The site on this target, a DUF5615 domain-containing protein from Halobacteria, poses a mixed chemical problem. Exposed hydrophobic side chains lie among acidic ones, next to a glycine-containing loop that offers mostly backbone. A helical minibinder has to cover the greasy part while compensating any polar groups it strips of water. All the structures described here are computed rather than measured, as is every gain, loss or tie.

Target sequence: MRILCDQNVPAKYVAAFRDADGVTVATVEDELEHDTADAEIAAHAERNQWVVFTNDEDFFVAGGNHGLLLFDQIEDPQPGDIVQAAQQINEVYANPSEIVESIPGNWV

Starting binder: SEIENFIRWMRKLLRRRDEELIKRITRHILERLLSGGEEEDDNEVYRELRRKIGLTEENKERIKEVLEENDVDPMMEILKYFIEVLQQ

This is the structural model for those sequences.
């Protein structure tokens, strides 16, 4: 699974994805310019088959046909639970662009 | 277009039938609609929704009631209505 972390994703989740089996992770800062608009981030994710990982519900209006993993920053979920949820979702979805899930949710 | 992308996302959301995710996204959309002109410049979808559904005081009160009840079935019906309106 190819996961693109939004600019506001805490470093602990990026680090956990880097250590996870079957996950390729990047950040928007690694892939794009610092001030890239959400619409351009979404287009980049579509072109490169990234599943976007974010806390930002506005990604539903940013556009692009890509997968989406939403977390809730207020709940401050454990990085291990986030990774486990992503890995289980990867086993269930044949097409990453169809992914729309909240994590960790009921996956853990 | 932004409108077509929004419709695609809403259809993906409705297909999953994840009640908590549907509530989270619908609440976000409805709250943005109620916030009015302060955020109009940020996105065409919200401007077009406000224009086509008409945010009368009666419609605003109905939106507030849906947000307070926080029931998934009325929220799914509202998202379906938004798709219909945006395709007109």

Each round edits the baseline, meaning the best design so far.

## Round 1: W9F and Y46F

If W9F and Y46F are made, binding is likely to be poorer. In the binder's first helix, W9 lies against target F60, H66, L68 and V100 and hydrogen-bonds to the G64 backbone. Phenylalanine, lacking the indole NH, loses that bond along with the H66 contact. In the third helix, residue 46 meets target V61 with or without its hydroxyl. The visible losses are mainly at position 9, but the edits cannot be separated, and both are dropped.

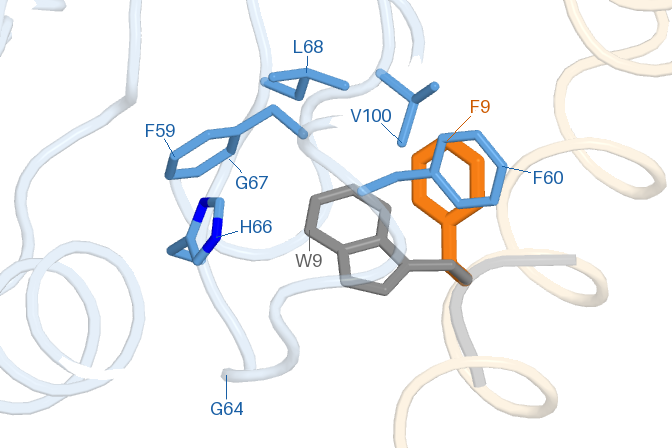
W9F beside target F60, G64, H66 and V100, with the old side chain gray, the new one orange and target residues blue. Throughout, dashed lines are the polar contacts of just the one model drawn; the description keeps to bonds found in a majority of the models.

## Round 2: K12H and R24N

With K12H and R24N on the binder, predicted affinity falls far below the baseline. K12, in the first helix, bonds to the backbone of target H66 and S97. R24, in the second, bonds to the backbone of target N55 and F71 and forms a salt bridge with E57. The variant cannot be placed reliably on the target, so I can only suppose that the shorter side chains fail to reach these partners. Neither edit is kept.

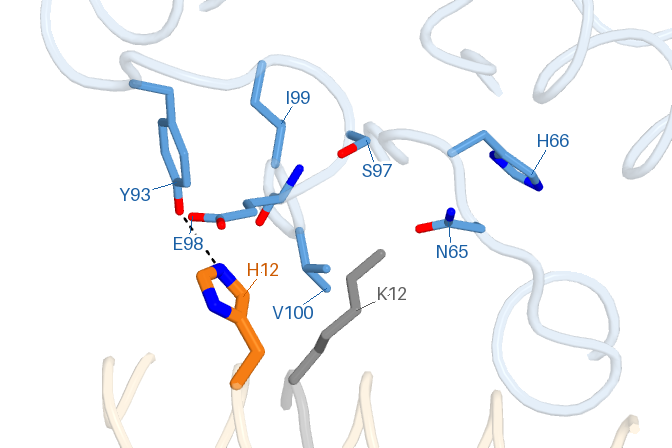
K12H with target H66, S97, E98 and V100.

## Round 3: R24K

For R24K, the computed call is weakened binding. Lysine preserves the salt bridge to target E57 but gives up the backbone bonds to N55 and F71 and the contact with L70. Charge alone seems insufficient here: arginine's flat guanidinium can span acceptors that a compact amine apparently cannot. R24 stays.

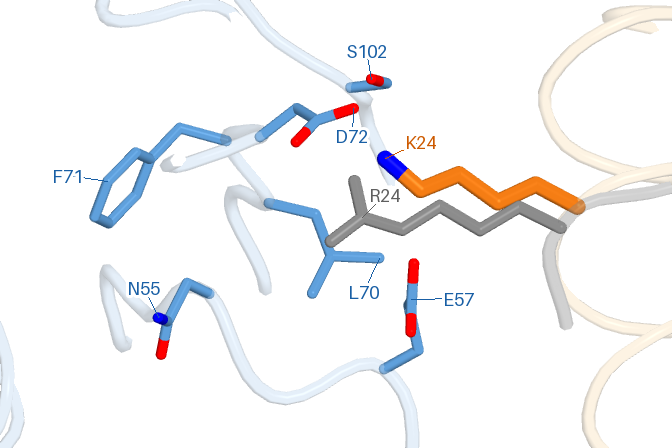
R24K among target N55, E57, L70 and F71.

## Round 4: R24M

Under R24M, modelled affinity moves downward. Methionine still rests against target E57 and L70, but makes neither the salt bridge nor the backbone bonds. Lysine retains the charge and methionine the packing, and since both fall short, I infer that this spot rewards arginine's full set of interactions. The baseline stands.

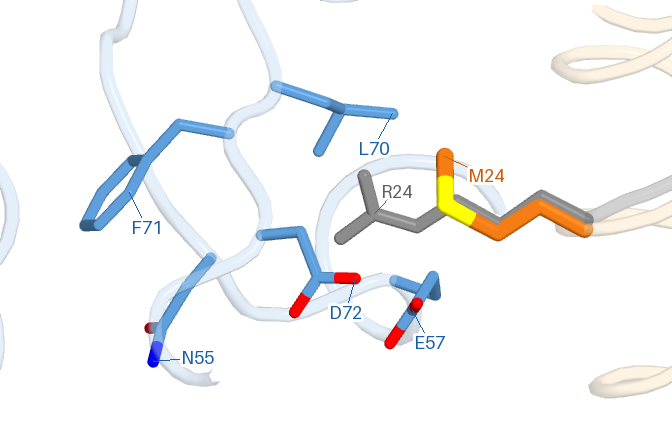
R24M near target N55, E57, L70 and F71.

## Round 5: W9S

The W9S variant is next, and its predicted binding is on par with the baseline. Serine touches only target F60, giving up tryptophan's contacts with H66, L68 and V100 and its bond to G64. Small gains elsewhere, such as binder I29 reaching target V61, may compensate, though the contacts do not really explain the tie. The edit is not adopted, but it suggests that the large ring is dispensable.

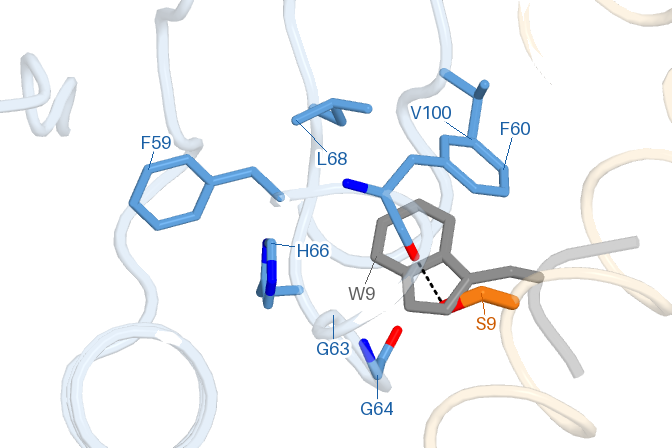
W9S with target F60, G64, H66, L68 and V100.

## Round 6: D18R

If D18R is made, binding is likely to be comparable. D18, in the loop between the binder's first two helices, sits close to the like charge of target E101. Arginine turns that encounter into a salt bridge, which looks attractive on paper. Perhaps water screens this pair enough that neither repulsion nor attraction counts for much. D18 remains.

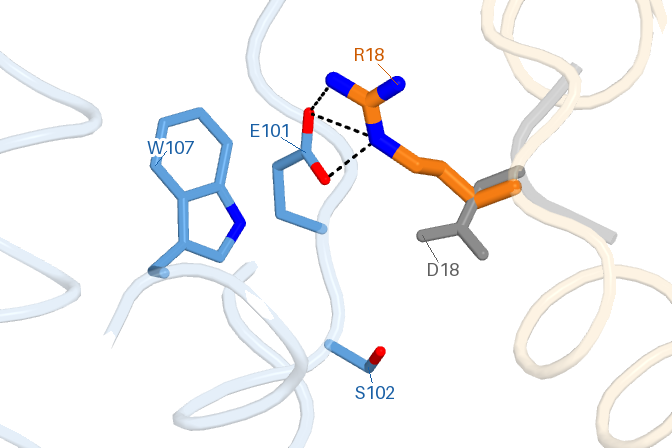
D18R beside target E101, S102 and W107.

## Round 7: R16Y and R24V

With R16Y and R24V on the binder, computed affinity drops steeply. In the baseline, R16 of the first helix leans on target V100, while R24 ties together target N55, E57 and F71. No trustworthy arrangement emerges for the variant. Short, nonpolar valine could not make those polar bonds, which fits the earlier losses at position 24, but tyrosine may share the blame. Both edits are discarded.

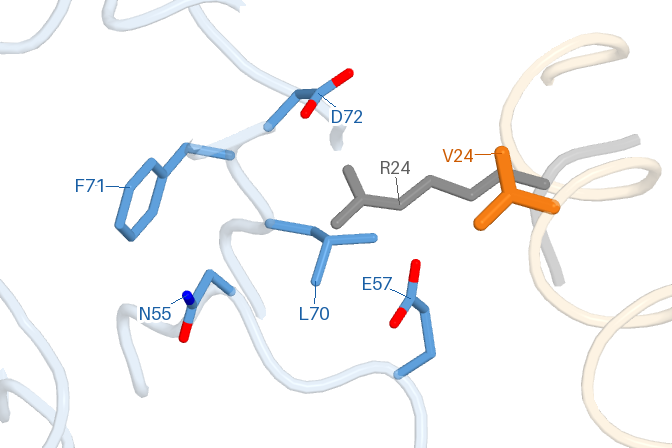
R24V with target N55, E57, L70 and F71.

## Round 8: N5D

For N5D, the prediction is greatly improved binding. Near the start of the first helix, N5 simply touches target G63. Aspartate keeps that contact and adds a hydrogen bond to the G64 backbone. Glycine leaves the main chain accessible, and a carboxylate is a good acceptor for a backbone NH, although this seems a modest change for so large a gain. N5D enters the baseline.

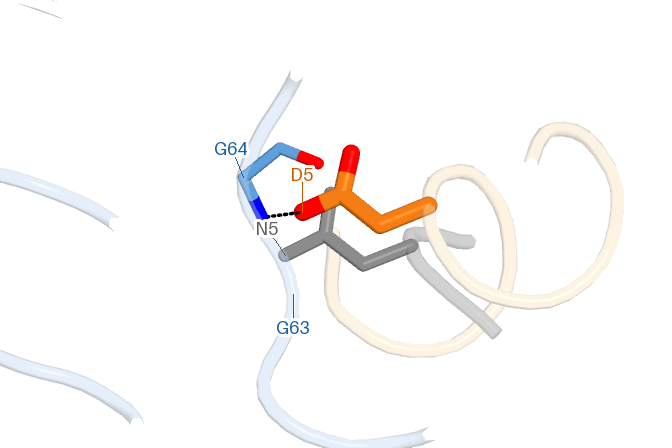
N5D next to target G63 and G64.

## Round 9: H28F

Under H28F, expected affinity moves upward. H28, in the second helix, lies against target E57 and hydrogen-bonds to D58. Phenylalanine gives up the bond and settles against both residues. Acidic side chains have methylene groups that a ring can cover, and that packing may be worth more than a hydrogen bond competing with water. H28F is carried forward.

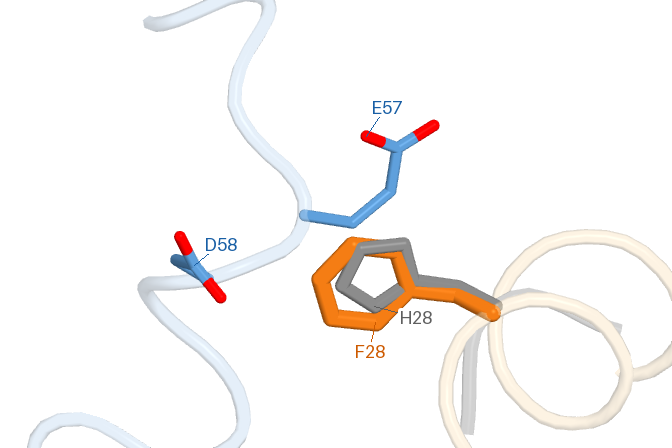
H28F alongside target E57 and D58.

## Round 10: E2M and M10L

Here the variant carries E2M and M10L, both in the first helix, and its modelled binding is stronger than the baseline's. E2 has no persistent partner, and methionine there only grazes target V61, A62 and G63. M10 touches target F60, whereas leucine makes no lasting contact. Meanwhile, binder N43 and V45 come to meet target V61. That packing could help, as could removing a negative charge near an acidic target, but neither edit can be credited alone. Both are kept.

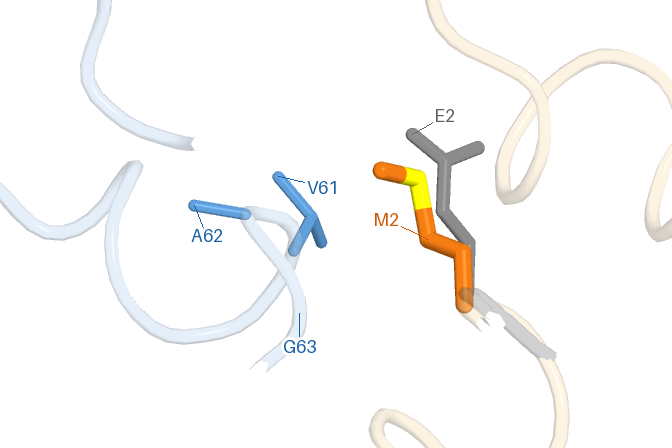
E2M near target V61, A62 and G63.

## Round 11: F6M and R16Y

If F6M and R16Y are made in the first helix, binding is likely to be poorer. Methionine at position 6 keeps the contact with target V61 and adds F60. R16, which in this baseline forms a salt bridge with target E101, becomes a tyrosine resting on target Y93. Binder N43 and V45 also lose hold of V61. Either loss could account for the decline, and the pair is rejected.

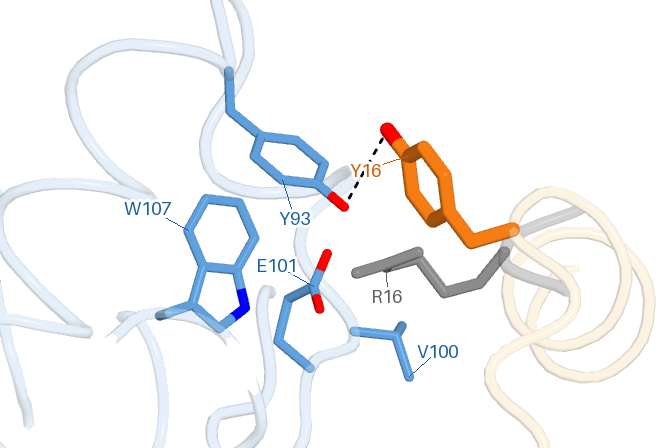
R16Y among target Y93, V100, E101 and W107.

## Round 12: W9N and Y46F

With W9N and Y46F on the binder, predicted affinity rises above the baseline. Asparagine trades tryptophan's broad contacts and G64 bond for contact with target F60 and a hydrogen bond to its backbone. Residue 46 stays on target V61. Binder F6 and L10 now reach F60 too, suggesting that the smaller residue lets its neighbours close in, although K12 loses its bond to target H66.

Y46F also appears in the losing pair of round 1, which points toward position 9 as the difference, but the baseline has changed in between. Both edits go forward.

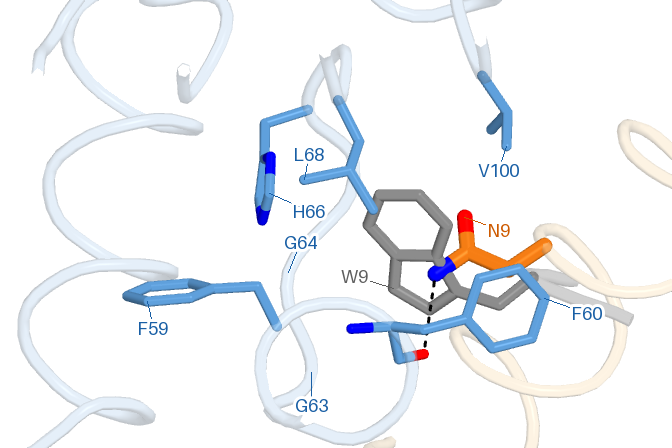
W9N with target F60, G64, H66, L68 and V100.

## Round 13: R8H

For R8H, the computed call is unchanged binding. R8, in the first helix, lies against target N65, while histidine hydrogen-bonds to target E98 instead. This looks like an even exchange of modest interactions, and R8 is retained.

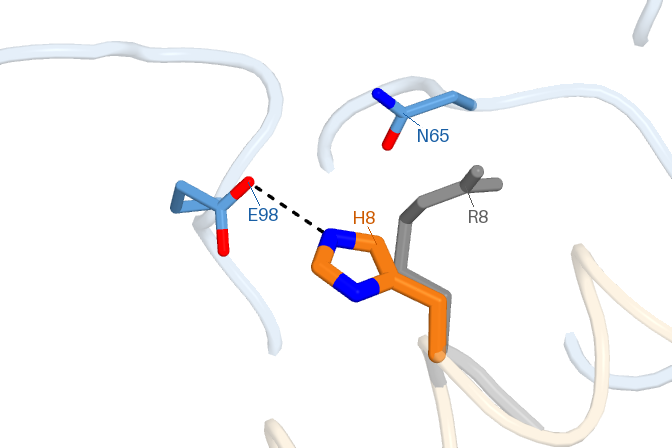
R8H with target N65 and E98.

## Round 14: D5N and K12I

Under D5N and K12I, modelled affinity hardly moves. Position 5 loses its bond to the target G64 backbone. Isoleucine keeps K12's packing against target E98 and V100 but not its bonds to N65 and S97, which binder R8 takes over. Given round 8, I would expect reversing N5D to hurt. Either K12I and the shift of R8 offset the cost, or aspartate matters less in this background. The baseline keeps D5 and K12.

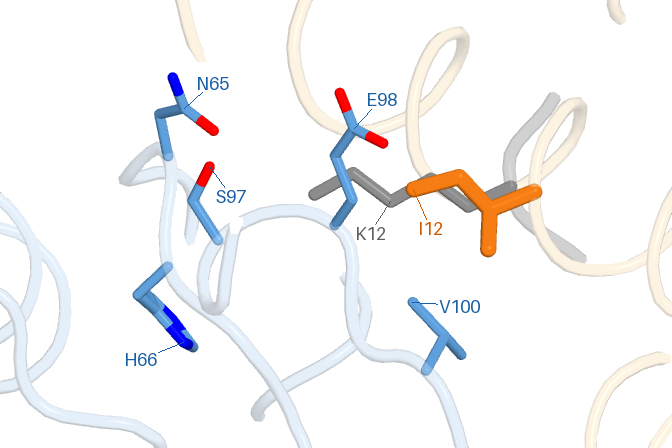
K12I beside target N65, S97, E98 and V100.

## Round 15: N9L and I25T

This variant combines N9L and I25T, and its predicted binding is weaker than the baseline's. Both positions still touch target F60, but leucine cannot make asparagine's backbone bond, and threonine puts a smaller, more polar group on the second helix. Binder F6 and L10 lose contact with F60, and binder D5 comes near the like charge of target E46. Poorer coverage of F60 is a plausible cause, with either edit responsible. Neither is kept.

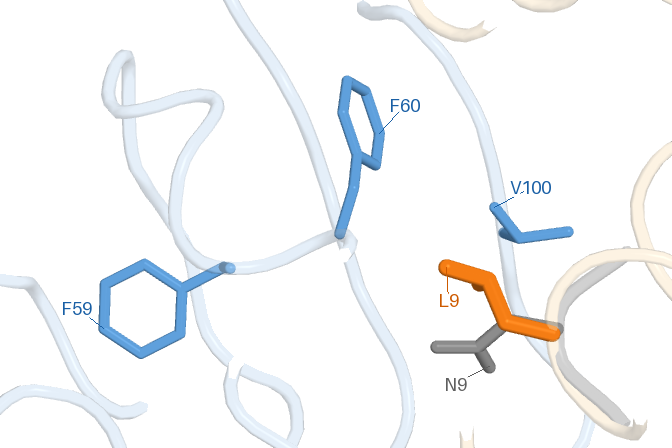
N9L near target F59, F60 and V100.

## Round 16: L13R

If L13R is made, binding is likely to be much poorer. L13, in the first helix, rests on target F60. Arginine instead bonds to the backbone of target F59 and F60 and touches V100, and the whole binder shifts. Binder M2 leaves target A62, and D5 loses its G63 contact and G64 bond. Accommodating a long, charged side chain on this hydrophobic patch apparently costs more than the new bonds repay. L13 stays.

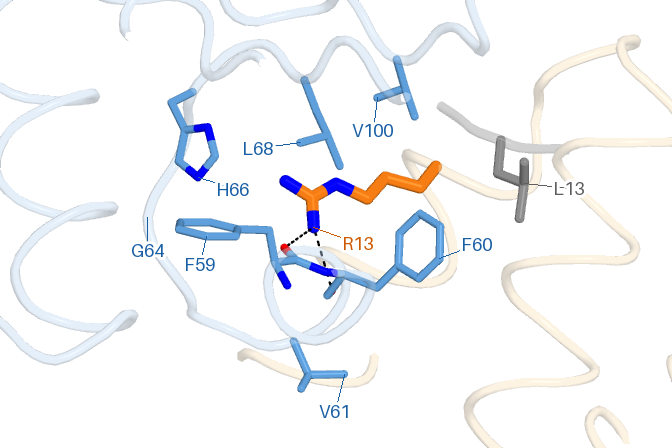
L13R among target F59, F60, V61 and V100.

## What the target asks of a binder

The best design is the baseline set in round 12, carrying E2M, N5D, W9N, M10L, H28F and Y46F. It is predicted to bind far better than the starting design, and its interface is modelled with confidence.

Final binder: SMIEDFIRNLRKLLRRRDEELIKRITRFILERLLSGGEEEDDNEVFRELRRKIGLTEENKERIKEVLEENDVDPMMEILKYFIEVLQQ

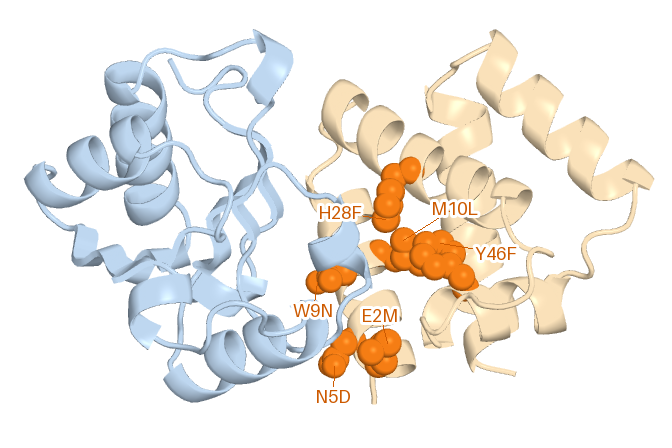
The final complex, with the target pale blue, the binder pale orange and side chains that differ from the start as orange spheres.

The predictions favor a hydrophobic cover over target F60 and V61, supplied by binder F6, L10, L13, I25, F28, V45 and F46. F28 extends that cover onto target E57 and D58, where it does better than histidine. Binder position 9 needs no great bulk: asparagine bonding to the F60 backbone belongs to the best combination, while phenylalanine and leucine appear only in losing pairs.

Around this centre, the predictions favor polar side chains that reach the target's backbone. The clearest is arginine at binder position 24, which engages target N55 and F71 while pairing with E57. Aspartate at position 5, facing target G64, brings a large computed gain, though its value may depend on its neighbours. Binder R15, R16 and R32 pair with target E98, E101 and D58, respectively, yet an extra salt bridge from position 18 brings no predicted benefit. The changes to avoid, on this evidence, are replacing R24, even with lysine, and pushing a charge into the hydrophobic centre at position 13.